# Shaping a minibinder against the Thoeris protein ThsB

The target was a TIR-like domain-containing ThsB protein of the Thoeris system, from Bacillota, and the starting design was a 69-residue minibinder. Every structure and effect described here was computed; none came from a binding experiment.

Target sequence: MAYRNGTYVAFDGQGTTDPTQSNLKYLGLLRSWNNSKNYELTFSDSHLKTYRVLDTSQRRTLENRLMERLRNSKNMLLILSQNTNYDRGMLNFEIEKAVDVYKLPIIVAYTGCDYLLDARKYSNRWPKALEERIDNGSLLAIHISFKEKAIMNAIDQFSIHSSEDNRLTSALCTYVEDAYRSWNYL

Starting binder: MSYPLENSISFKRKGKSKKLVNNKIEKEKDENGNKYLRVRSEEGDEIELPSNLTPQEIIKEARKRIYGE

Folding the sequences together gives this model.
Amino acid sequence: MAYRNGTYVAFDGQGTTDPTQSNLKYLGLLRSWNNSKNYELTFSDSHLKTYRVLDTSQRRTLENRLMERLRNSKNMLLILSQNTNYDRGMLNFEIEKAVDVYKLPIIVAYTGCDYLLDARKYSNRWPKALEERIDNGSLLAIHISFKEKAIMNAIDQFSIHSSEDNRLTSALCTYVEDAYRSWNYL
Amino acid sequence: MSYPLENSISFKRKGKSKKLVNNKIEKEKDENGNKYLRVRSEEGDEIELPSNLTPQEIIKEARKRIYGE
């Protein structure tokens, strides 16, 4: 029960740890915003460049570690940036398992915008595993801007523990316009 | 801290285009409190569906009843 409390943070790290050249700079923002909330953020190792060179045993060990972190999570925060040419590393694996195995609600946050009312505007950023699960309807997701109030409220609102009124029921949920206005993002 | 949502499904039309069509989903109750779903296309077509349908079933019904697929 209490053991599934984590927010699994997944991002397209381009296989680099340099914060100025990857999505890793957004992790610093998330940690700063989380200081007052103390949500349990679990960060994926999937941004490491070593996945491509792993043998079968090493790859299975990494996959098992990611599965353990997903098993302990109540939701996933998926951060999608503007660059669609990224080496996605383990991101598709993470999405597939989060959706197909652990049935996690997915919070998809898009960098480079203040608000988001139509997620299709950013469909070119979608990893294949995400796109397939939107198209076939297996995904339960809310799509938001990468902004403090949107993210911090979505983490609180959408989890496997959420009341029926807060459960996501489709692949392309968004906050209404008035939510973004109340946050002064619109 | 519950903020209201817009709910939608999107999918690619068979043999038409690579662009996704979108359908808004609204949860409704009739006068007796029975739940159902209203699904509305961007063009204004509407269908009503049982509230117990999965998203996959909703997509299948929208393809058939809204888009003729």

The binder's first strand and the loop before it lay along a target strand, making backbone hydrogen bonds with the target's Leu172, Thr174 and Val176, while binder Tyr3 and Leu5 rested on largely hydrophobic surface nearby. Further along, binder Lys12 reached the target helix carrying Glu131 and Asp135. Binder Leu20, Asn22 and Glu42 gathered around target Arg120, and the binder's helix touched target Gly137.

Each round was built on, and compared with, the current lead, initially the starting design. Throughout, residues numbered above 100 belong to the target and the rest to the binder.

## Round 1: Glu6Lys

Glu6, in the binder's first strand, paired its backbone with target Thr174 and leaned on Val176. Swapping it for lysine left predicted affinity essentially unchanged, and the starting design remained the current lead. Lys6 kept the backbone bond but not the Val176 contact, while Leu5 lost Ile142 and Ser8 lost its bond to Leu172. A negative charge here appeared dispensable.

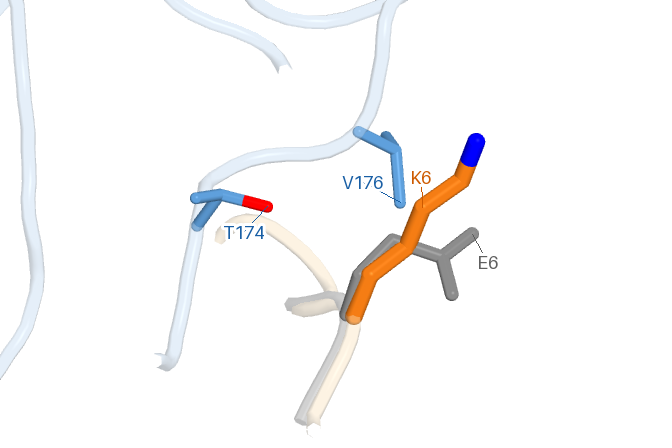
Glu6Lys near target Thr174 and Val176, with the old side chain in gray, the new one in orange and target residues in blue. Each close-up shows one of several predicted models, with close polar atoms joined by dashes; the text counts only contacts that most of the models share.

## Round 2: Pro55Glu

Pro55, in the binder's helix, sat against target Gly137. With glutamate there, the design was predicted to bind far worse and was dropped. No reliable binding mode emerged. Glycine leaves backbone exposed for close approach, which may suit a compact ring better than a long, charged side chain.

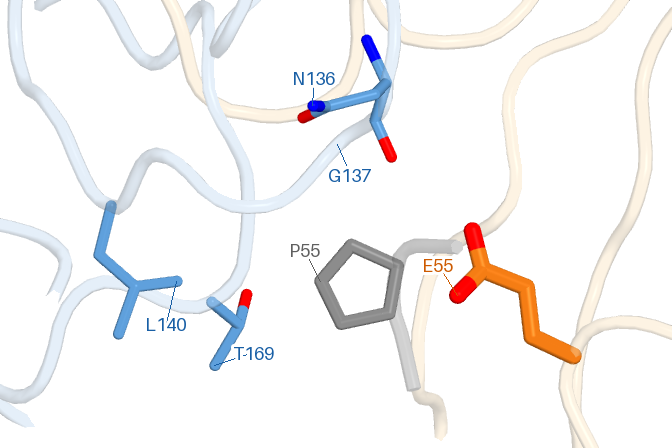
Pro55Glu, laid onto the earlier design's pose, with target Asn136, Gly137, Leu140 and Thr169.

## Round 3: Leu5Gly and Glu6Leu

Leu5 nestled among target Ile142, Phe158 and Tyr175, next to Glu6 and its contacts with Thr174 and Val176. The double swap brought a large predicted loss and was set aside. The binder could not be placed with confidence. Glycine would empty a hydrophobic site and loosen the strand, though Leu6 may have shared the blame.

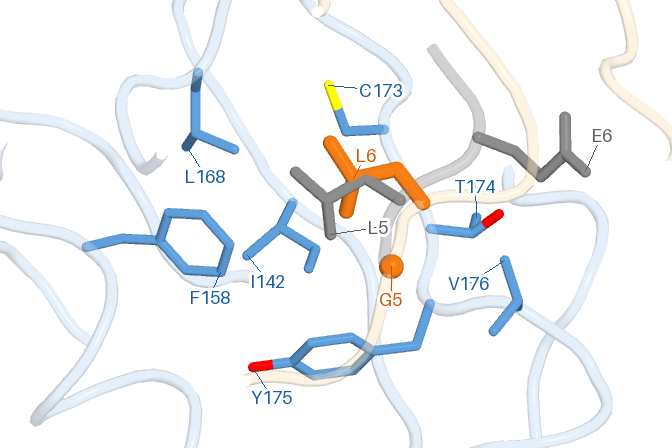
Leu5Gly and Glu6Leu with target Ile142, Phe158, Thr174, Tyr175 and Val176.

## Round 4: Ser2Asp and Asn22Ser

Ser2, in the opening loop, hydrogen-bonded to target Asn166, and Asn22, in the second strand, touched Arg120. Together the swaps were expected to reduce affinity, so neither was kept. Asp2 retained the hydrogen bond and packed against Gln157 and Asn166, and Ser22 still reached Arg120. These contacts offered no clear explanation.

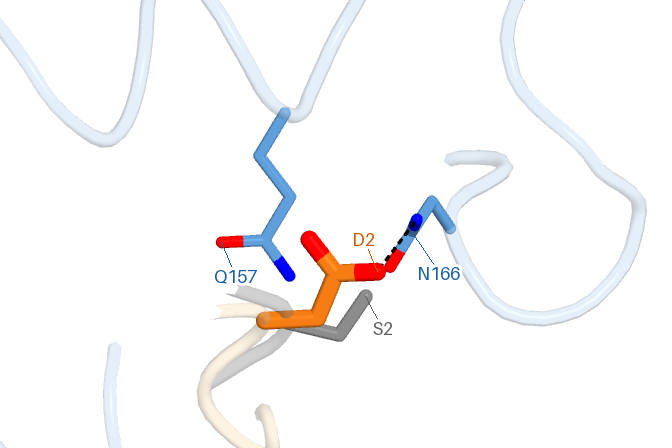
Ser2Asp beside target Gln157 and Asn166.

## Round 5: Leu5Gly and Ile9Leu

This round paired a swap of Leu5, with its Ile142, Phe158 and Tyr175 contacts, and one of Ile9, which only grazed target Ser170. Predicted binding was much worse, and the current lead stood. The complex had no dependable arrangement. Since both this round and round 3 removed the leucine side chain at position 5, that was the likeliest cause, although it was never tested alone.

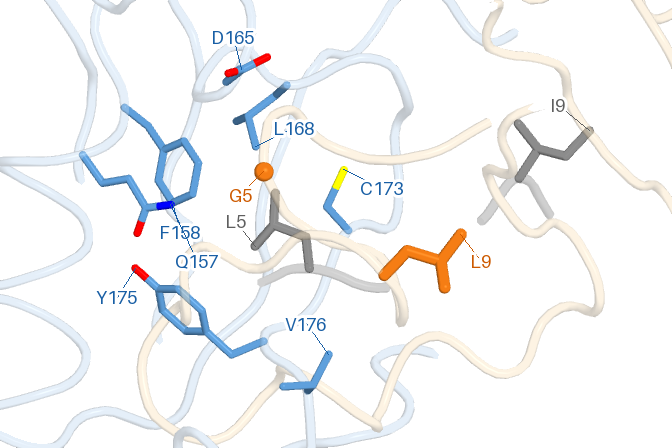
Leu5Gly and Ile9Leu, laid onto the earlier design's pose, with target Phe158, Leu168, Cys173 and Tyr175.

## Round 6: Lys12Tyr and Glu42Gln

Lys12, in the first strand, formed a salt bridge with target Glu131 and a backbone hydrogen bond to Asp135. Glu42, in a loop, formed a salt bridge with Arg120. The pair gave a large predicted gain and became the current lead.

Tyr12 hydrogen-bonded to Glu131, kept the backbone bond and packed against both acidic residues. Gln42 held Arg120 through a hydrogen bond, and binder Arg63 gained a salt bridge with Asp135. Tyrosine plausibly helped by covering the helix surface while still offering a polar tip, but this round could not separate the swaps.

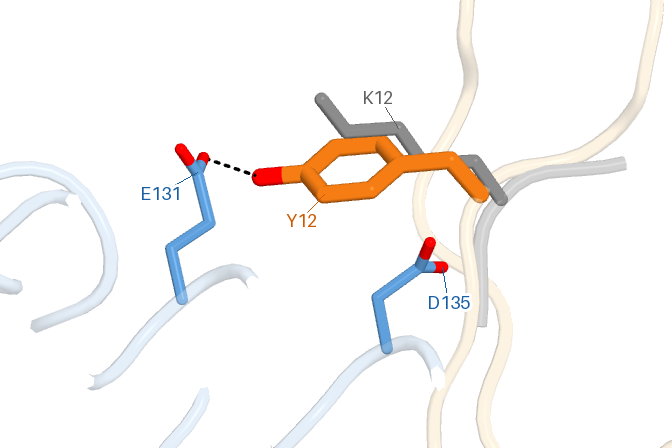
Lys12Tyr against target Glu131 and Asp135.

## Round 7: Tyr3Pro and Pro4Glu

Tyr3 lay against target Asn153, Tyr175, Ala179 and Trp183, hydrogen-bonding to Trp183 and, through its backbone, to Gln157. Pro4 packed and paired its backbone with Val176. The variant was predicted to bind far worse and went no further. Glu4 preserved the Val176 contacts, whereas Pro3 touched the same neighbors as tyrosine without either hydrogen bond. Proline has neither a hydroxyl nor a backbone NH, which made position 3 the stronger suspect.

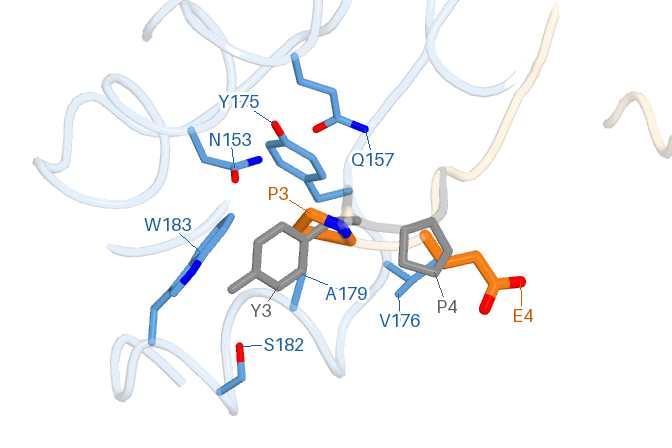
Tyr3Pro and Pro4Glu with target Asn153, Gln157, Tyr175, Val176 and Trp183.

## Round 8: Pro4Glu and Leu5Tyr

Here the swap of Pro4, beside Val176, came with one of Leu5, among Ile142, Phe158 and Tyr175. The combination was expected to enhance affinity, and both were carried forward in the current lead.

Glu4 again matched proline's contacts. Tyr5 kept leucine's partners, extended to target Asn166, Leu168 and Cys173, and hydrogen-bonded to the backbone of Asp165. Binder Asn7 also gained a hydrogen bond to Ser170. The larger ring seemed to fill the site more fully, with its hydroxyl suited to the polar rim, though a contribution from Glu4 could not be excluded.

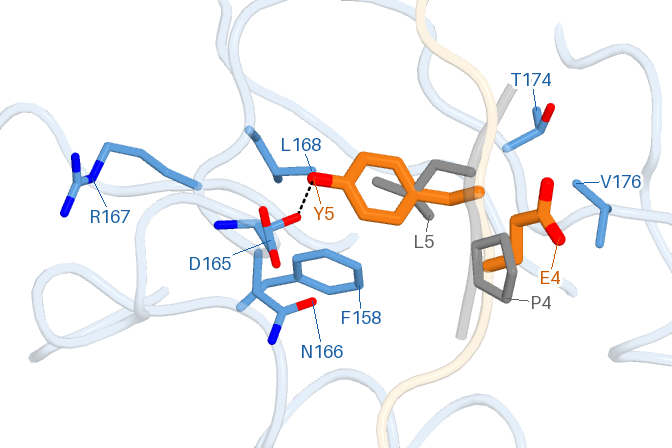
Pro4Glu and Leu5Tyr with target Phe158, Asp165, Asn166, Leu168 and Val176.

## Round 9: Ser2Lys and Leu20Lys

Ser2 bonded to target Asn166, while Leu20, in the second strand, packed against Arg120 and Trp126 and made a backbone hydrogen bond to Arg120. Introducing both lysines was expected to reduce affinity sharply, and they were discarded. No convincing complex was modelled. A positive charge in place of leucine beside Arg120 could well be unfavorable, but Lys2 may also have mattered.

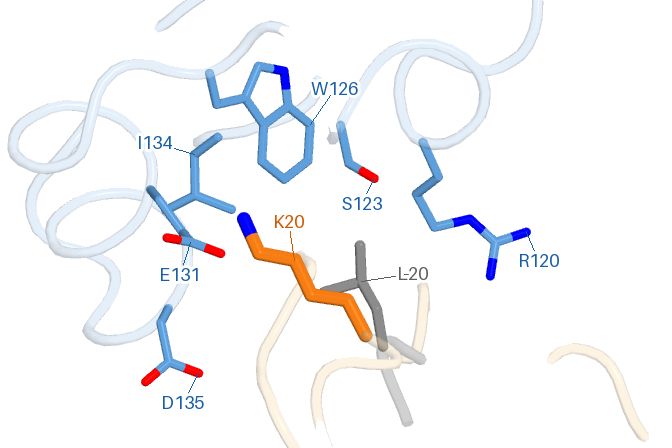
Leu20Lys, laid onto the earlier design's pose, near target Arg120, Ser123 and Trp126.

## Round 10: Glu6Tyr and Tyr12Asn

Glu6 lay along target Thr174 and Val176, and Tyr12 covered Glu131 and Asp135. A large predicted loss followed, leaving the current lead in place. The binder's position was uncertain. Asparagine was probably too short to reproduce the packing of Tyr12, although the ring at position 6 could also have been responsible.

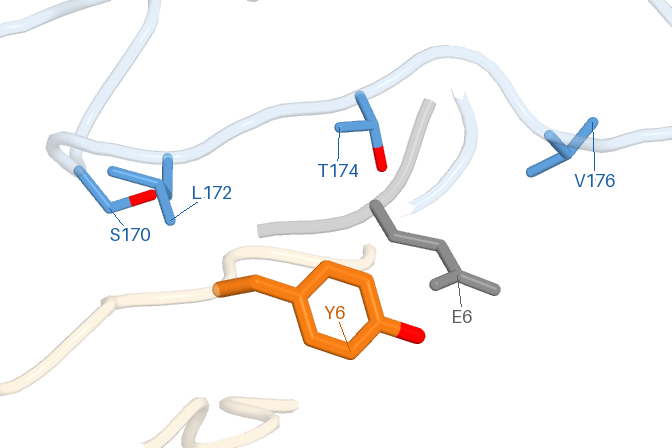
Glu6Tyr, laid onto the earlier design's pose, with target Leu172, Thr174 and Val176.

## Round 11: Glu6Gln and Ser10Trp

Both swaps fell in the first strand, where Glu6 met Thr174 and Val176 and Ser10 touched target Leu172. This design was predicted to bind much worse and was not retained. It yielded no trustworthy placement. Tryptophan might have crowded a spot that fitted serine, but the milder-looking Gln6 was not cleared.

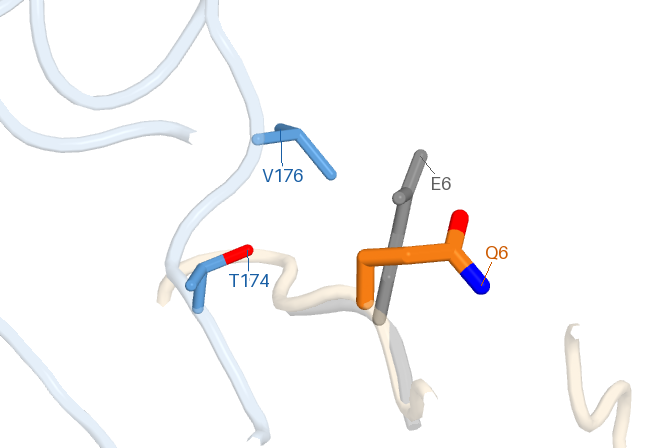
Glu6Gln beside target Thr174 and Val176.

## Round 12: Glu6Ile

Only Glu6 changed, at its contact with Thr174 and Val176. The predicted loss was large, and glutamate stayed. Again the binding mode was unresolved. Isoleucine usually suits strands, so the contacts did not explain this. Given that lysine was tolerated in the starting design, the position may prefer a long, flexible, charged side chain to a branched hydrophobic one.

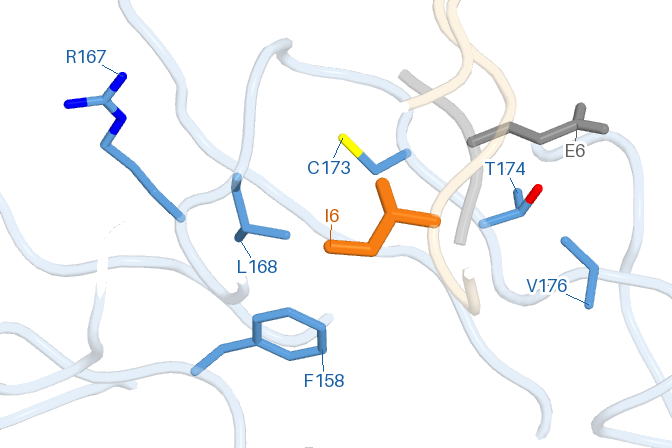
Glu6Ile with target Cys173, Thr174 and Val176.

## Round 13: Glu6Ala and Ser8Thr

Glu6 paired with target Thr174 and touched Val176, while the backbone of Ser8 bonded to Ser170 and Leu172. These swaps were expected to reduce affinity greatly, and the current lead was unchanged.

Ala6 lost Val176, and Thr8 lost the Leu172 bond. Further off, the Tyr3–Trp183 and Tyr12–Glu131 hydrogen bonds disappeared, as did binder Phe11's contact with Asp135. Ile9 gained packing on Ser170, and Lys27 reached the backbone of Glu164 and Asp165, apparently without compensating. The strand may have been unsettled along its length.

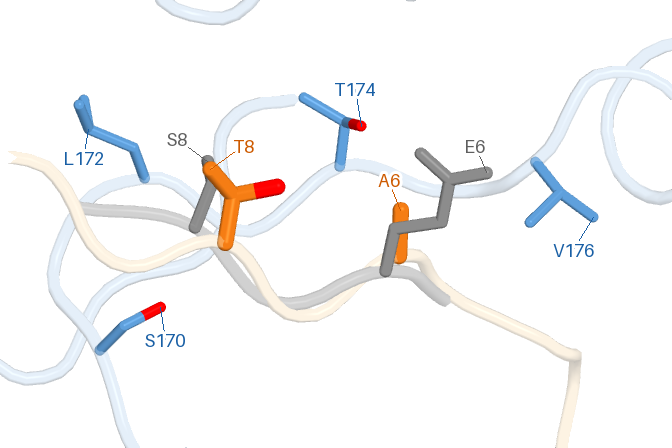
Glu6Ala and Ser8Thr with target Ser170, Leu172, Thr174 and Val176.

## Round 14: Tyr5Asp and Asn7Ser

Tyr5 filled the site lined by target Ile142, Phe158, Leu168 and Tyr175, and Asn7 hydrogen-bonded to Thr169 and Ser170 and touched Cys173. The result was a large predicted loss, so both original side chains stayed.

The binder shifted. Asp5 bonded to Thr169 and Ser170, Ser7 had no stable partner, and Met1 moved onto Gln157, Tyr175 and Ala179 as Ser2 and Tyr3 lost contacts. A small charged residue probably could not occupy the hydrophobic site, encouraging the strand to slip.

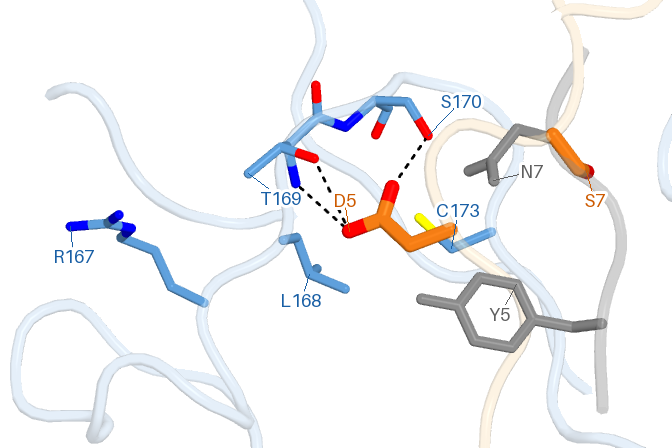
Tyr5Asp and Asn7Ser, with the old binder laid onto the new pose, near target Leu168, Thr169, Ser170 and Cys173.

## Round 15: Asn7Phe

This time Asn7, with its bonds to Thr169 and Ser170 and its contact with Cys173, was swapped alone. The variant was predicted to bind worse and was passed over. Phe7 packed against Ser170 and Cys173 but made no hydrogen bonds, suggesting that this target loop valued a polar partner over extra bulk.

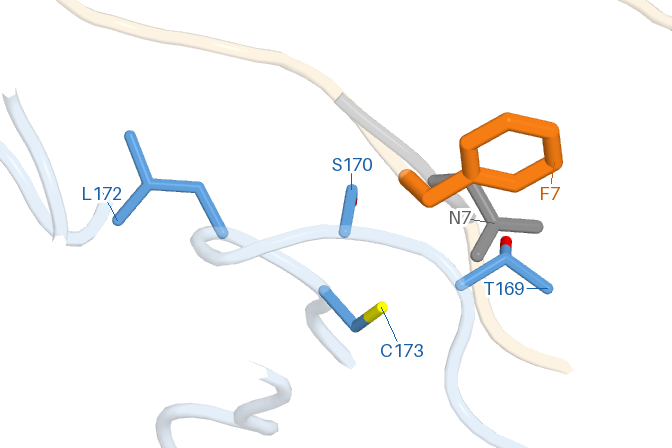
Asn7Phe with target Thr169, Ser170 and Cys173.

## Round 16: Phe11Tyr and Tyr12Leu

Phe11 rested on target Asp135, and Tyr12 packed and hydrogen-bonded with Glu131 and Asp135. Predicted affinity fell steeply, and neither swap was adopted. The model could not settle on a complex. Leucine offers no hydrogen-bonding tip for Glu131, a plausible cause, though the added hydroxyl at position 11 might also have interfered.

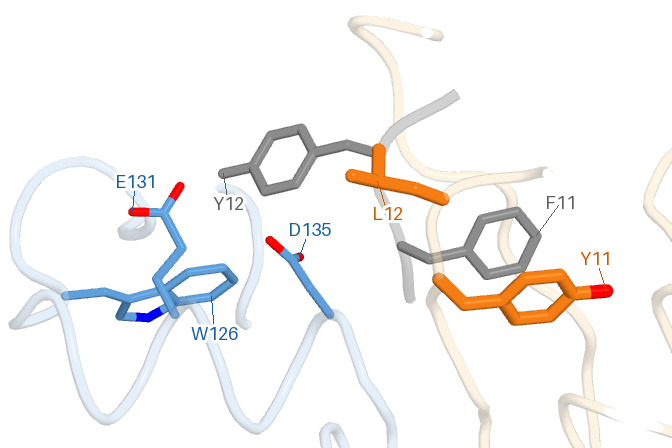
Phe11Tyr and Tyr12Leu with target Trp126, Glu131 and Asp135.

## Round 17: Gln42Glu

Gln42 hydrogen-bonded to target Arg120, and this swap restored the starting residue. It was expected to enhance affinity and became the current lead. Glu42 remade the salt bridge with Arg120, which apparently outweighed the like charge of nearby Asp118. This suggested that the predicted gain in round 6 had come from Tyr12.

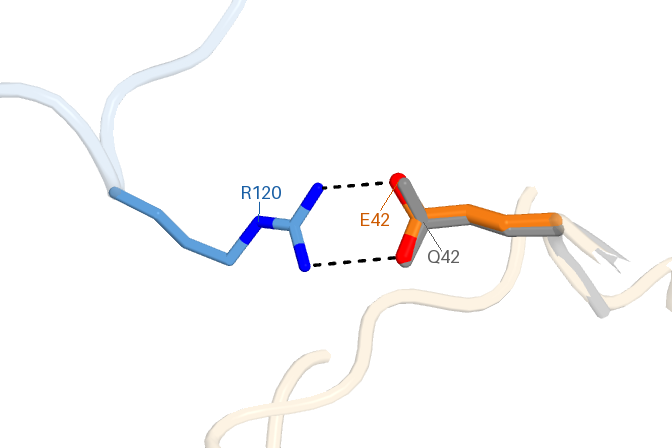
Gln42Glu beside target Arg120.

## The final design

The best design overall came from round 17 and differed from the start by Pro4Glu, Leu5Tyr and Lys12Tyr. It was predicted to bind far better than the starting design, with a confidently modelled interface.

Final binder: MSYEYENSISFYRKGKSKKLVNNKIEKEKDENGNKYLRVRSEEGDEIELPSNLTPQEIIKEARKRIYGE

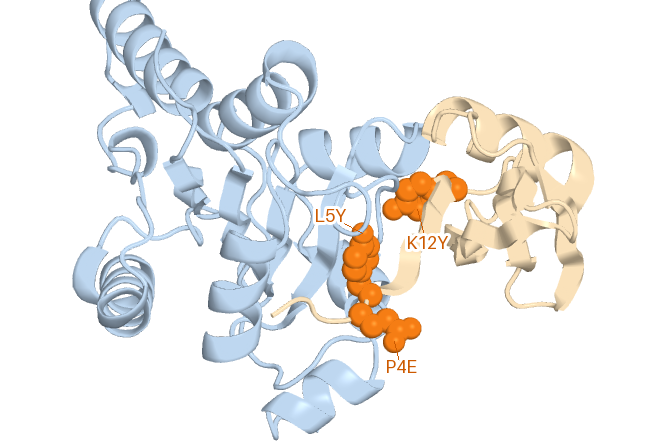
The whole final complex, with the target in pale blue, the binder in pale orange and the side chains that differ from the start as orange spheres.

## What this target wants from a binder

The predictions favored a strand whose backbone paired with target Leu172, Thr174 and Val176, anchored by tyrosines. Binder Tyr3 packed and hydrogen-bonded at Trp183, Tyr5 filled the hydrophobic site around Phe158 while reaching the Asp165 backbone, and Tyr12 covered Glu131 and Asp135. Each joined a broad ring to a polar tip.

Between those anchors, the models favored a long, charged residue at position 6 and a hydrogen-bonding asparagine at 7. Away from the strand, they preferred glutamate at 42 for target Arg120 and proline at 55 against Gly137.

The clearest swaps to avoid, each a predicted loss on its own, were isoleucine at 6, phenylalanine at 7 and glutamate at 55. Evidence from paired swaps, and so less certain, also argued against proline at 3, glycine or aspartate at 5, larger residues at 8 and 10, shorter ones at 12, and lysine in place of Leu20.